# Side-chain replacements in a minibinder against a viral thymidine kinase

The target is a thymidine kinase from a viral metagenome.

Target sequence: MSDTRISLILGCMYSGKSTELVRQVSRYKAIGIQTIIINSERDTRTGLSVSTHSGKTVGAIKLTQLMHFAKMDIFFDYSVIAIDEGHFFNDLLEFIKYAEPYNKIIIISGLDGDYKREPIGDILKVIPFCDDVVKLKALDMVDKDGSEAIFSKRIVESDEQFLVGAQESYIAVSRKNYIN

Starting binder sequence: SDEDENFGVLEVNLEYKDGKTSVIIRLGNREKEWTLPSDEETADEIYDEALKETLKYFERVLDAETKEEKREIVEEMFEEAEEIMEEYREKLQ

Predicted complex (target, then binder):
Amino acid sequence: MSDTRISLILGCMYSGKSTELVRQVSRYKAIGIQTIIINSERDTRTGLSVSTHSGKTVGAIKLTQLMHFAKMDIFFDYSVIAIDEGHFFNDLLEFIKYAEPYNKIIIISGLDGDYKREPIGDILKVIPFCDDVVKLKALDMVDKDGSEAIFSKRIVESDEQFLVGAQESYIAVSRKNYIN
Amino acid sequence: SDEDENFGVLEVNLEYKDGKTSVIIRLGNREKEWTLPSDEETADEIYDEALKETLKYFERVLDAETKEEKREIVEEMFEEAEEIMEEYREKLQ
């Protein structure tokens, strides 16, 4: 088995992070490598799973804690573990440290900042453990002129760090349109 | 409805509050919630066992060729989950 490899896909809302995670995972599934996608139980919307052209599905499980999966025997059956919305897992860093000696391919997607551009959970703390980090960009939803967007701007009033289940409460904006 | 069936996503939720454990399991178009009197240590045991056993069925669901086969396996999974919860309910008395 190859050494552990950890990839992190960051970006604002609408940047295509989950699509990119699915793209990376699907390649391993296509060659028969055991692969699972972990979704957060905090996201009550439909989970992220992938059907291949052969009709096989990359299964997804919704979990509260990554370490519950990590301590189960079936953890060793999966060579590729993809984590969507990694910023919602408060044990993300613990999981990474635990999994590192077990020759895993770990692919994580998540927000690099909240609507105030502040860190969410431990997701940025994972960066020093990663072989690859990418920050994806959306397109600005204010001017809709093809300009790139790197920030999530909240369009409803709330002081909560993130409005779970309320993606419509955010738009992707350029720097110009974030700062006004 | 068949439009809401998602055989690709297994959910096992647990909440422990006020001496009770609530467990929700979702797969396909099936969903069920159990509530059991418990302490916090037993809540962790219930979660681990429910997740472990339902994952075995989930792998069979992913491998099944037809929706009818998947539905049958999902029904078997919920039967097993019911047995697990009943065993804990009896043990906790």

All structures and outcomes described here are computed predictions, and none rests on a binding measurement.

1. The binder mutant Leu14Phe, Leu51Trp, Glu59Asp, Leu62Ile ranks about level with the starting design, which remains the baseline. On the binder's first helix, Trp51 keeps the leucine's contacts with target Leu63 and Met72 and also reaches Ile61. The shorter Asp59 hydrogen-bonds to target Gln34 in place of Tyr78, and Ile62, like leucine, rests on target Thr57 and Gly59. Position 14, on the first strand, makes no lasting contact in either form.

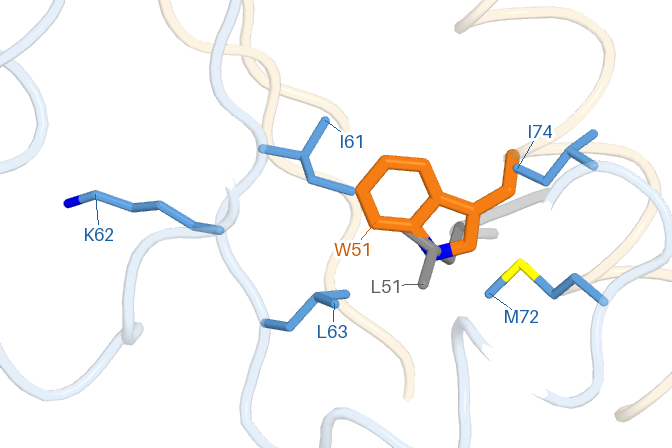
Leu51Trp, with the old side chain in gray, the new one in orange, and target residues including Ile61, Leu63 and Met72 in blue. In every panel, a dashed line is a polar contact in that particular model; the text counts only contacts that most of the models share.

2. With Asn13Asp and Phe58Tyr, the binder ranks far lower and cannot be placed reliably on the target. In the baseline, Asn13 lies against target Glu41, and Phe58 on the helix covers target Gly59, Ala60 and Ile61. A carboxylate beside a glutamate may be repelled, and a hydroxyl may be hard to bury, but the two effects are not separated.

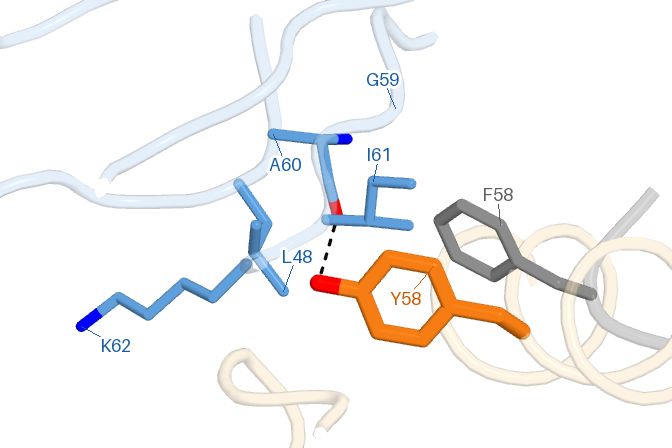
Phe58Tyr with target Gly59, Ala60 and Ile61.

3. The pair Val12Ala and Tyr47Leu is predicted to be harmless but brings no gain, so the baseline stands. Val12 only grazes target Lys62, whereas Ala12 forms a backbone hydrogen bond with it. On the helix, Leu47 takes over the tyrosine's contact with target His68. Binder Asp48 gains a salt bridge to target Lys71, and packing against target Ile61 passes from binder Leu10 to Leu55.

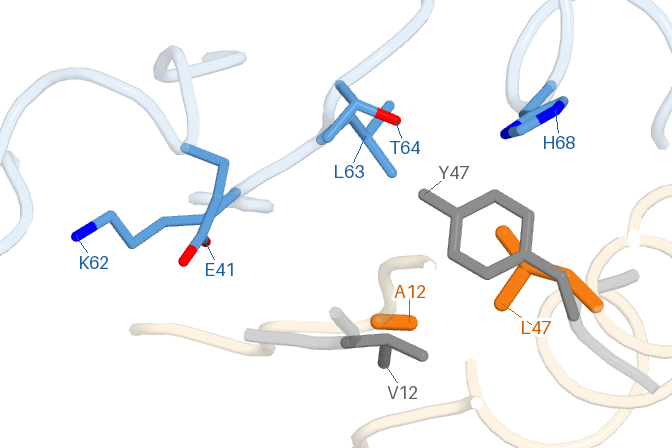
Tyr47Leu and Val12Ala with target Lys62 and His68.

4. The mutant Leu14Arg, Asp44Glu, Lys52Tyr, Leu62Ile outperforms the baseline in silico, and all four replacements are carried forward. Neither Leu14 nor Asp44 has a steady partner, but Arg14 brushes target His68, and Glu44 on the helix, longer by a methylene, hydrogen-bonds to it. Position 52 shifts from target Met72 to Ile74, while position 62 keeps its contacts. The new reach toward target His68 is a plausible source of the gain, although no replacement is isolated.

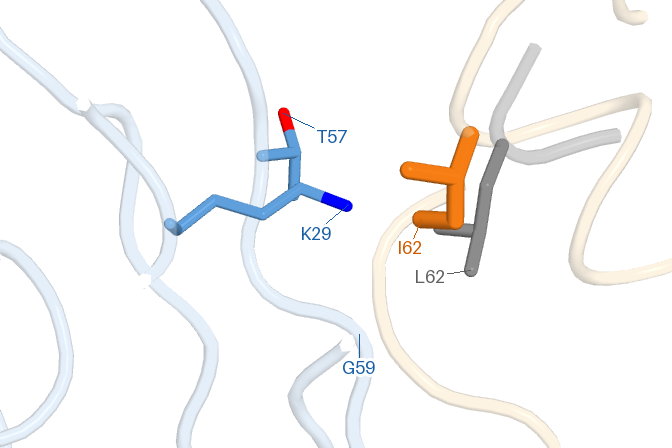
Leu62Ile with target Lys29, Thr57 and Gly59.

5. Together, Asn6Asp, Leu10Val, Val12Gln and Leu55Asp are predicted to be very harmful, leaving no dependable model of the complex. Binder Asn6 and Val12 are marginal contacts in the baseline. Leu10, however, pairs its backbone with target Ala60 and Lys62 and leans on Ile61, while Leu55 meets target Ile74. Placing a charged aspartate against that nonpolar side chain may account for part of the loss.

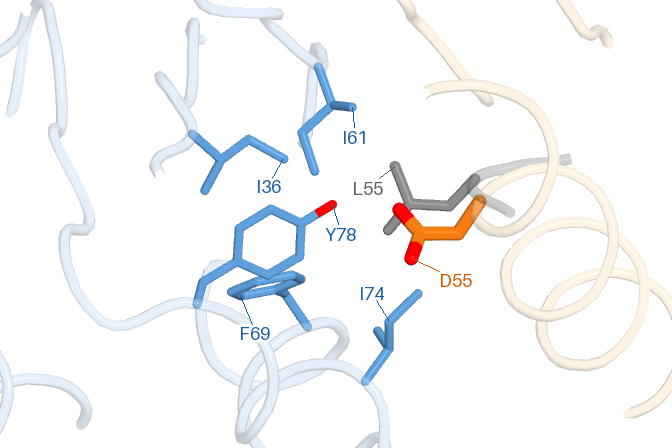
Leu55Asp, overlaid on the baseline pose, with target Ile61, Phe69 and Ile74.

6. The double mutant Lys56Glu, Phe58Asp underperforms severely in silico, and its position on the target is uncertain. Lys56 on the helix only skims target Ile74, so suspicion falls mainly on position 58. There a small, charged side chain replaces the broad ring that covers target Gly59, Ala60 and Ile61.

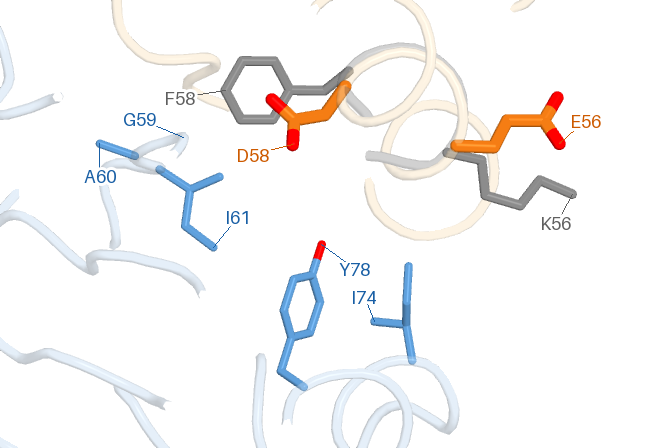
Phe58Asp and Lys56Glu, overlaid on the baseline pose, with target Gly59, Ala60, Ile61 and Ile74.

7. With Asn6Asp, Gly8Asn, Val9Gly and Leu10Val, the modelled interface deteriorates. The backbone hydrogen bonds to target Ala60 and Lys62 survive, and Asn8, in the loop before the first strand, adds contacts with target Ser49 and Thr57. However, Asp6 has no steady partner, Gly9 lacks the valine's packing against target Gly47, and binder Phe58 loses target Ile61. Backbone pairing seems to need support from the surrounding side chains.

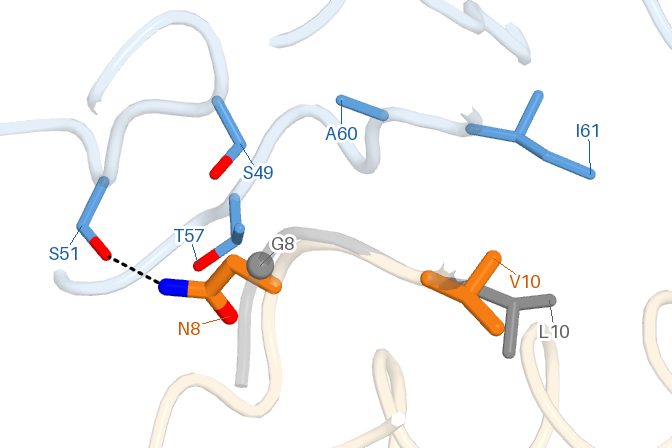
Gly8Asn and Leu10Val with target Ser49, Thr57, Ala60 and Ile61.

8. The mutant Gly8Lys, Glu44Gln, Asp48Lys ranks lower than the baseline. Lys8 retains the backbone bond to target Ala60 and reaches Thr57, and position 48 on the helix stays against target Met72. Gln44 keeps only a faint contact with target His68. Loss of the glutamate's hydrogen bond may contribute, as may the shift toward positive charge at all three sites.

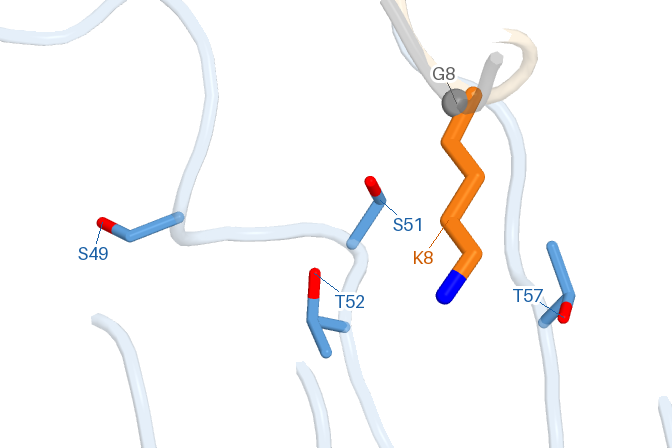
Gly8Lys with target Ser49, Ser51, Thr52 and Thr57.

9. The combination Val12Met, Asp48Asn, Lys56Glu, Glu59Lys is predicted to be harmful. Baseline Glu59 hydrogen-bonds to target Gln34 and Tyr78, whereas Lys59 lies along target Ile74 and forms a salt bridge with Asp77. Asn48 loosens from target Met72, and positions 12 and 56 stay peripheral. Binder Asn13 and Tyr52 lose their packing against target Glu41 and Ile74, respectively. The new salt bridge apparently cannot offset these scattered losses.

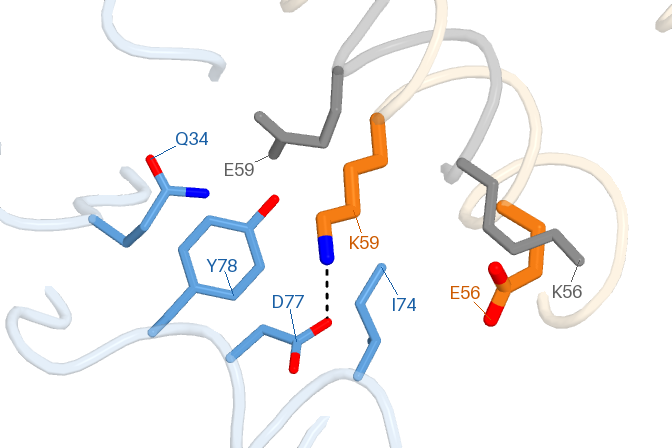
Glu59Lys and Lys56Glu with target Gln34, Ile74, Asp77 and Tyr78.

10. Carrying Leu10Phe, Glu44Arg and Lys56Arg, the binder underperforms in silico. Phe10 preserves the backbone pairing but no longer nestles against target Ile61, perhaps because the ring fits poorly. Arg44 lacks the hydrogen bond to target His68, and Arg56 makes no lasting contact. Binder Glu59 also loses its bond to target Gln34 and sits near the like charge of target Asp77.

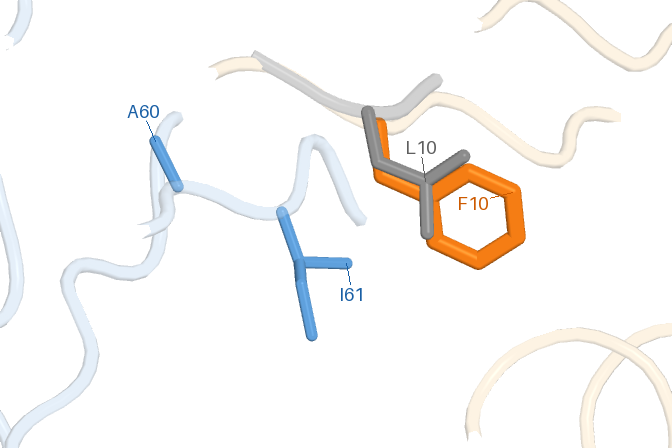
Leu10Phe with target Ala60 and Ile61.

11. The mutant Val9Thr, Tyr47Ser, Glu59Thr ranks lower. Thr9, similar in shape to valine, stays against target Gly47 and adds a hydrogen bond to Ser49. The losses lie along the binder helix. The small Ser47 no longer reaches target His68, Thr59 keeps only the hydrogen bond to target Tyr78, and Tyr52 comes away from target Ile74. Together these may outweigh the added bond.

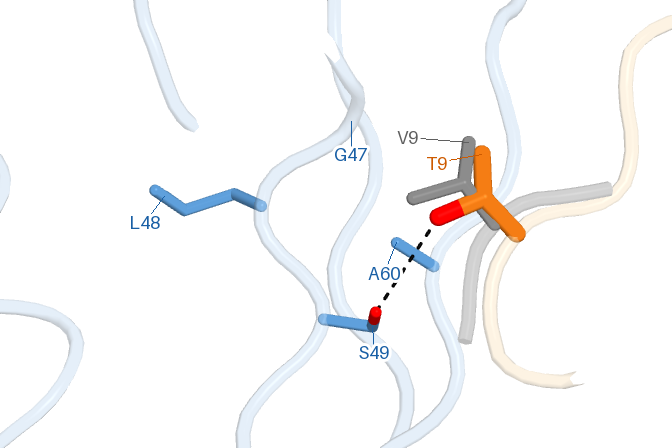
Val9Thr with target Gly47, Leu48, Ser49 and Ala60.

12. Introducing Val9Pro, Leu10Tyr and Leu51Ile is predicted to be very harmful, and no trustworthy bound arrangement emerges. The baseline residues contact target Gly47, Ile61 and Met72, respectively. Proline lacks an amide hydrogen and restricts the backbone, so it could distort the strand just where it pairs with the target. The bulkier Tyr10 and the β-branched Ile51 may add to the cost.

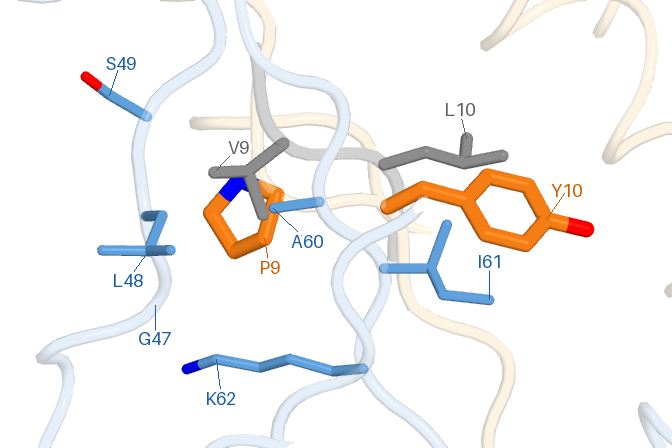
Val9Pro and Leu10Tyr with target Gly47, Ala60, Ile61 and Lys62.

13. With Tyr47Gln, Leu55Ile and Glu59Lys, the modelled interface holds about level, and the baseline is kept. Gln47 leaves target His68, but binder Asp48 forms a hydrogen bond to it. Ile55 contacts target Ile61 and Phe69 as well as Ile74. Lys59 trades the glutamate's hydrogen bonds for packing against target Ile74 and Asp77, while binder Tyr52 loses target Ile74. The gains may balance the losses, and Lys59, also present in mutant 9, is evidently tolerated in some settings.

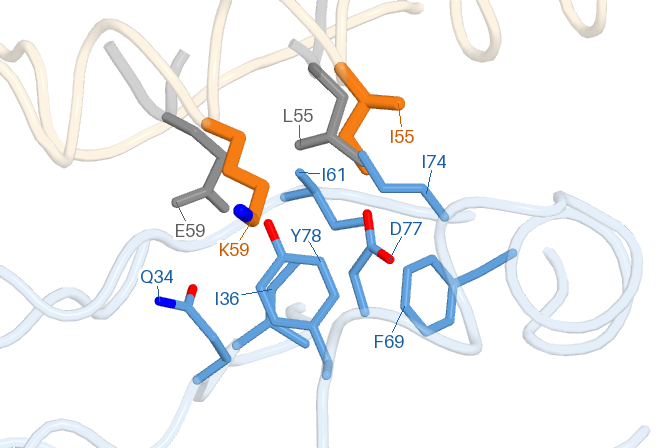
Leu55Ile and Glu59Lys with target Ile61, Phe69, Ile74 and Asp77.

14. The mutant Leu55Arg, Phe58Leu, Glu59Gln ranks far lower, with no well-defined placement on the target. It puts a charge where Leu55 meets target Ile74, removes the ring that spans target Gly59 to Ile61, and neutralizes the partner of target Gln34 and Tyr78. Because position 59 varies without net cost in mutants 1 and 13, the other two replacements are the likelier causes.

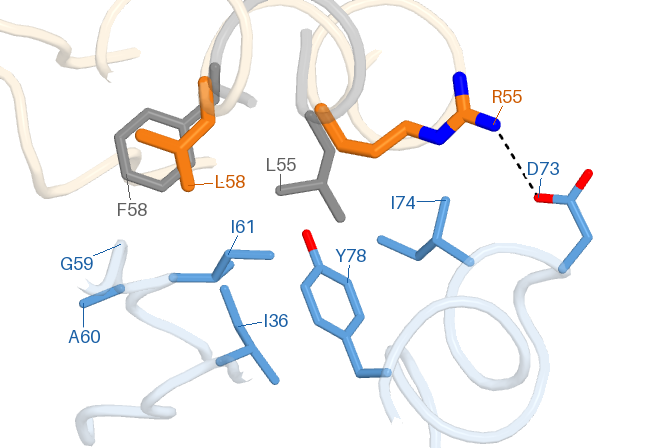
Leu55Arg and Phe58Leu with target Gly59, Ala60, Ile61 and Ile74.

15. The pair Glu11Asp and Thr21Ala is predicted to be helpful, and this mutant becomes the baseline. On the first strand, Asp11 still lies against target Lys62, although it is now close to the like charge of target Glu41. Position 21, on the second strand, has no steady contact before or after. Binder Val9 gains packing against target Lys62 and binder Arg14 a hydrogen bond to target His68, while Tyr52 loses target Ile74. The benefit may therefore come indirectly, from how the first strand settles.

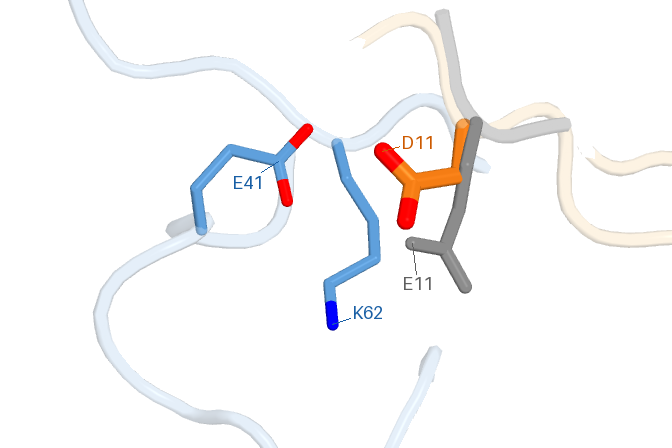
Glu11Asp with target Glu41 and Lys62.

16. The mutant Asp11Thr, Glu44Lys, Asp48Ser greatly underperforms the new baseline in silico and cannot be positioned with confidence. Three binder carboxylates disappear. Asp11 adjoins target Lys62, whereas Glu44 and Asp48 only lightly touch target His68 in this baseline, with Asp48 also grazing target Met72. These modest contacts hardly explain so large a drop, though the change in charge may matter.

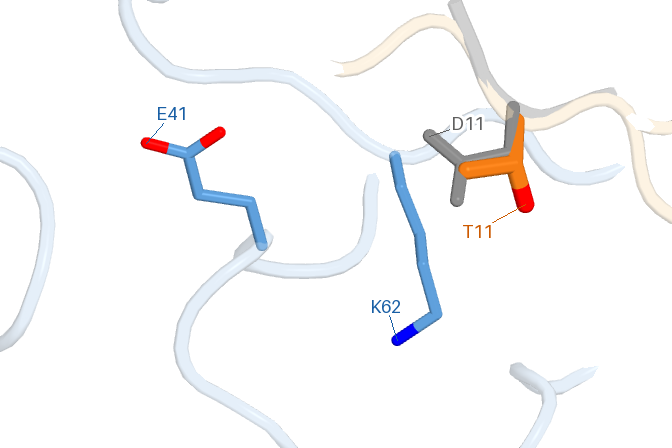
Asp11Thr with target Glu41 and Lys62.

17. With Asn6Tyr, Val12Ile and Tyr47Val, the modelled interface deteriorates sharply. Tyr6 gains packing against target Thr46 and Ser49, and Ile12 remains marginal. On the helix, Val47 scarcely reaches target His68, Leu55 loses target Phe69, and Glu59 loses its packing against target Tyr78, although Tyr52 regains target Ile74. A less well-seated helix may be responsible, but the contacts account only partly for the size of the effect.

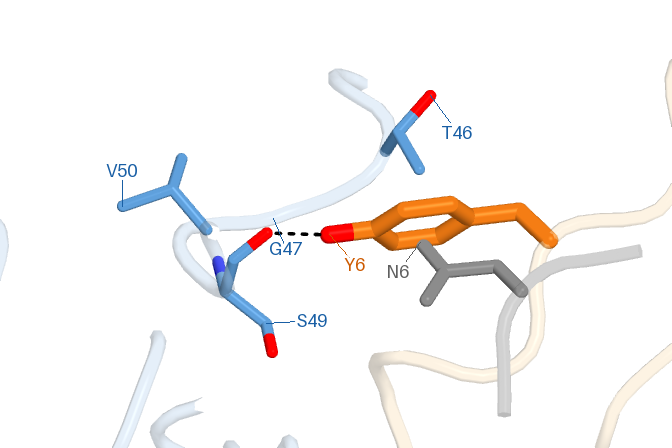
Asn6Tyr with target Thr46, Gly47, Ser49 and Val50.

18. The mutant Ser38Ala, Ala43Gly, Lys91Glu ranks higher, and its replacements are retained. They lie in a loop, the first helix and the second helix, respectively, and none has a steady target contact before or after. The one new interaction is a hydrogen bond from binder Arg14 to target Thr64. An indirect effect is possible, but the contacts do not reveal which replacement matters.

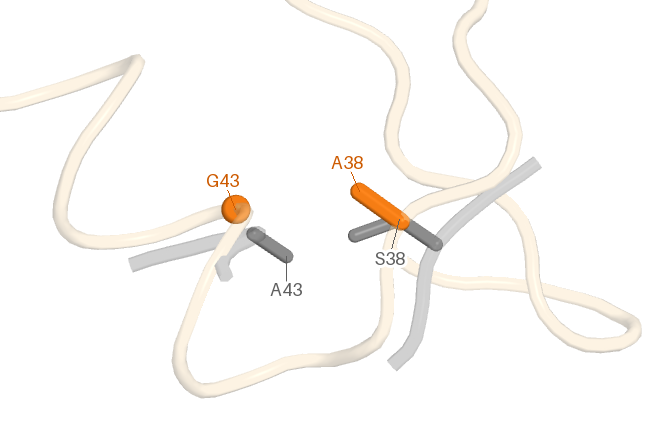
Ser38Ala and Ala43Gly, with no target residue near enough to be drawn.

Mutant 18 is the best design overall and ranks far higher in silico than the starting binder. It carries Glu11Asp, Leu14Arg, Thr21Ala, Ser38Ala, Ala43Gly, Asp44Glu, Lys52Tyr, Leu62Ile and Lys91Glu.

Final binder sequence: SDEDENFGVLDVNREYKDGKASVIIRLGNREKEWTLPADEETGEEIYDEALYETLKYFERVIDAETKEEKREIVEEMFEEAEEIMEEYREELQ

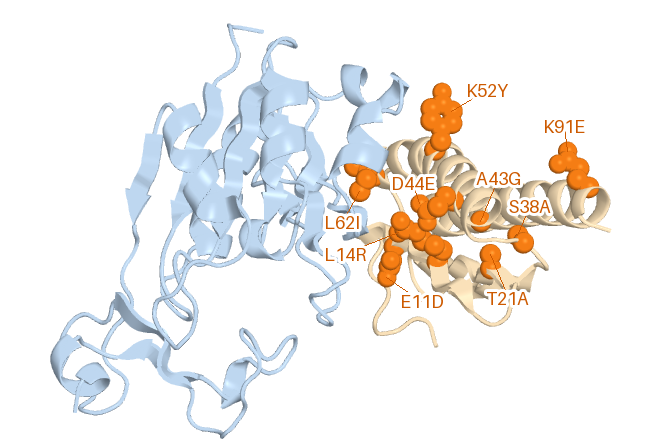
The final complex, with the target in pale blue, the binder in pale orange, and side chains that differ from the start as orange spheres.

Against this target, the predictions favor a binder whose backbone at positions 8 and 10 pairs with target Ala60 and Lys62. Medium-sized aliphatic side chains support that pairing, with Val9 against target Gly47 and Leu10 against target Ile61. On the helix, they favor phenylalanine at 58 over target Gly59 to Ile61, leucine or isoleucine at 55 against target Phe69 and Ile74, and either of those at 62 against target Thr57 and Gly59. Binder Leu51 and Tyr52 cover target Met72.

Around this largely nonpolar core, the favored design uses long polar side chains: Arg14 hydrogen-bonds to target Thr64 and His68, Glu44 to target His68, and the more replaceable Glu59 to target Gln34 and Tyr78. Asp11 sits beside target Lys62, and a neutral Asn13 beside target Glu41. Position 47 accommodates tyrosine, leucine or glutamine, whereas the shorter serine and valine appear only in lower-ranked mutants.

The predictions disfavor a charge at binder position 55, loss of Phe58, glycine or proline at 9, an aromatic ring at 10, and loss of the acid at 44. Each of these preferences is inferred from mutants with several replacements. Extra contacts from the loop at positions 6 and 8 do not rescue the mutants that carry them, so the predictions favor preserving the strand pairing and helix packing first.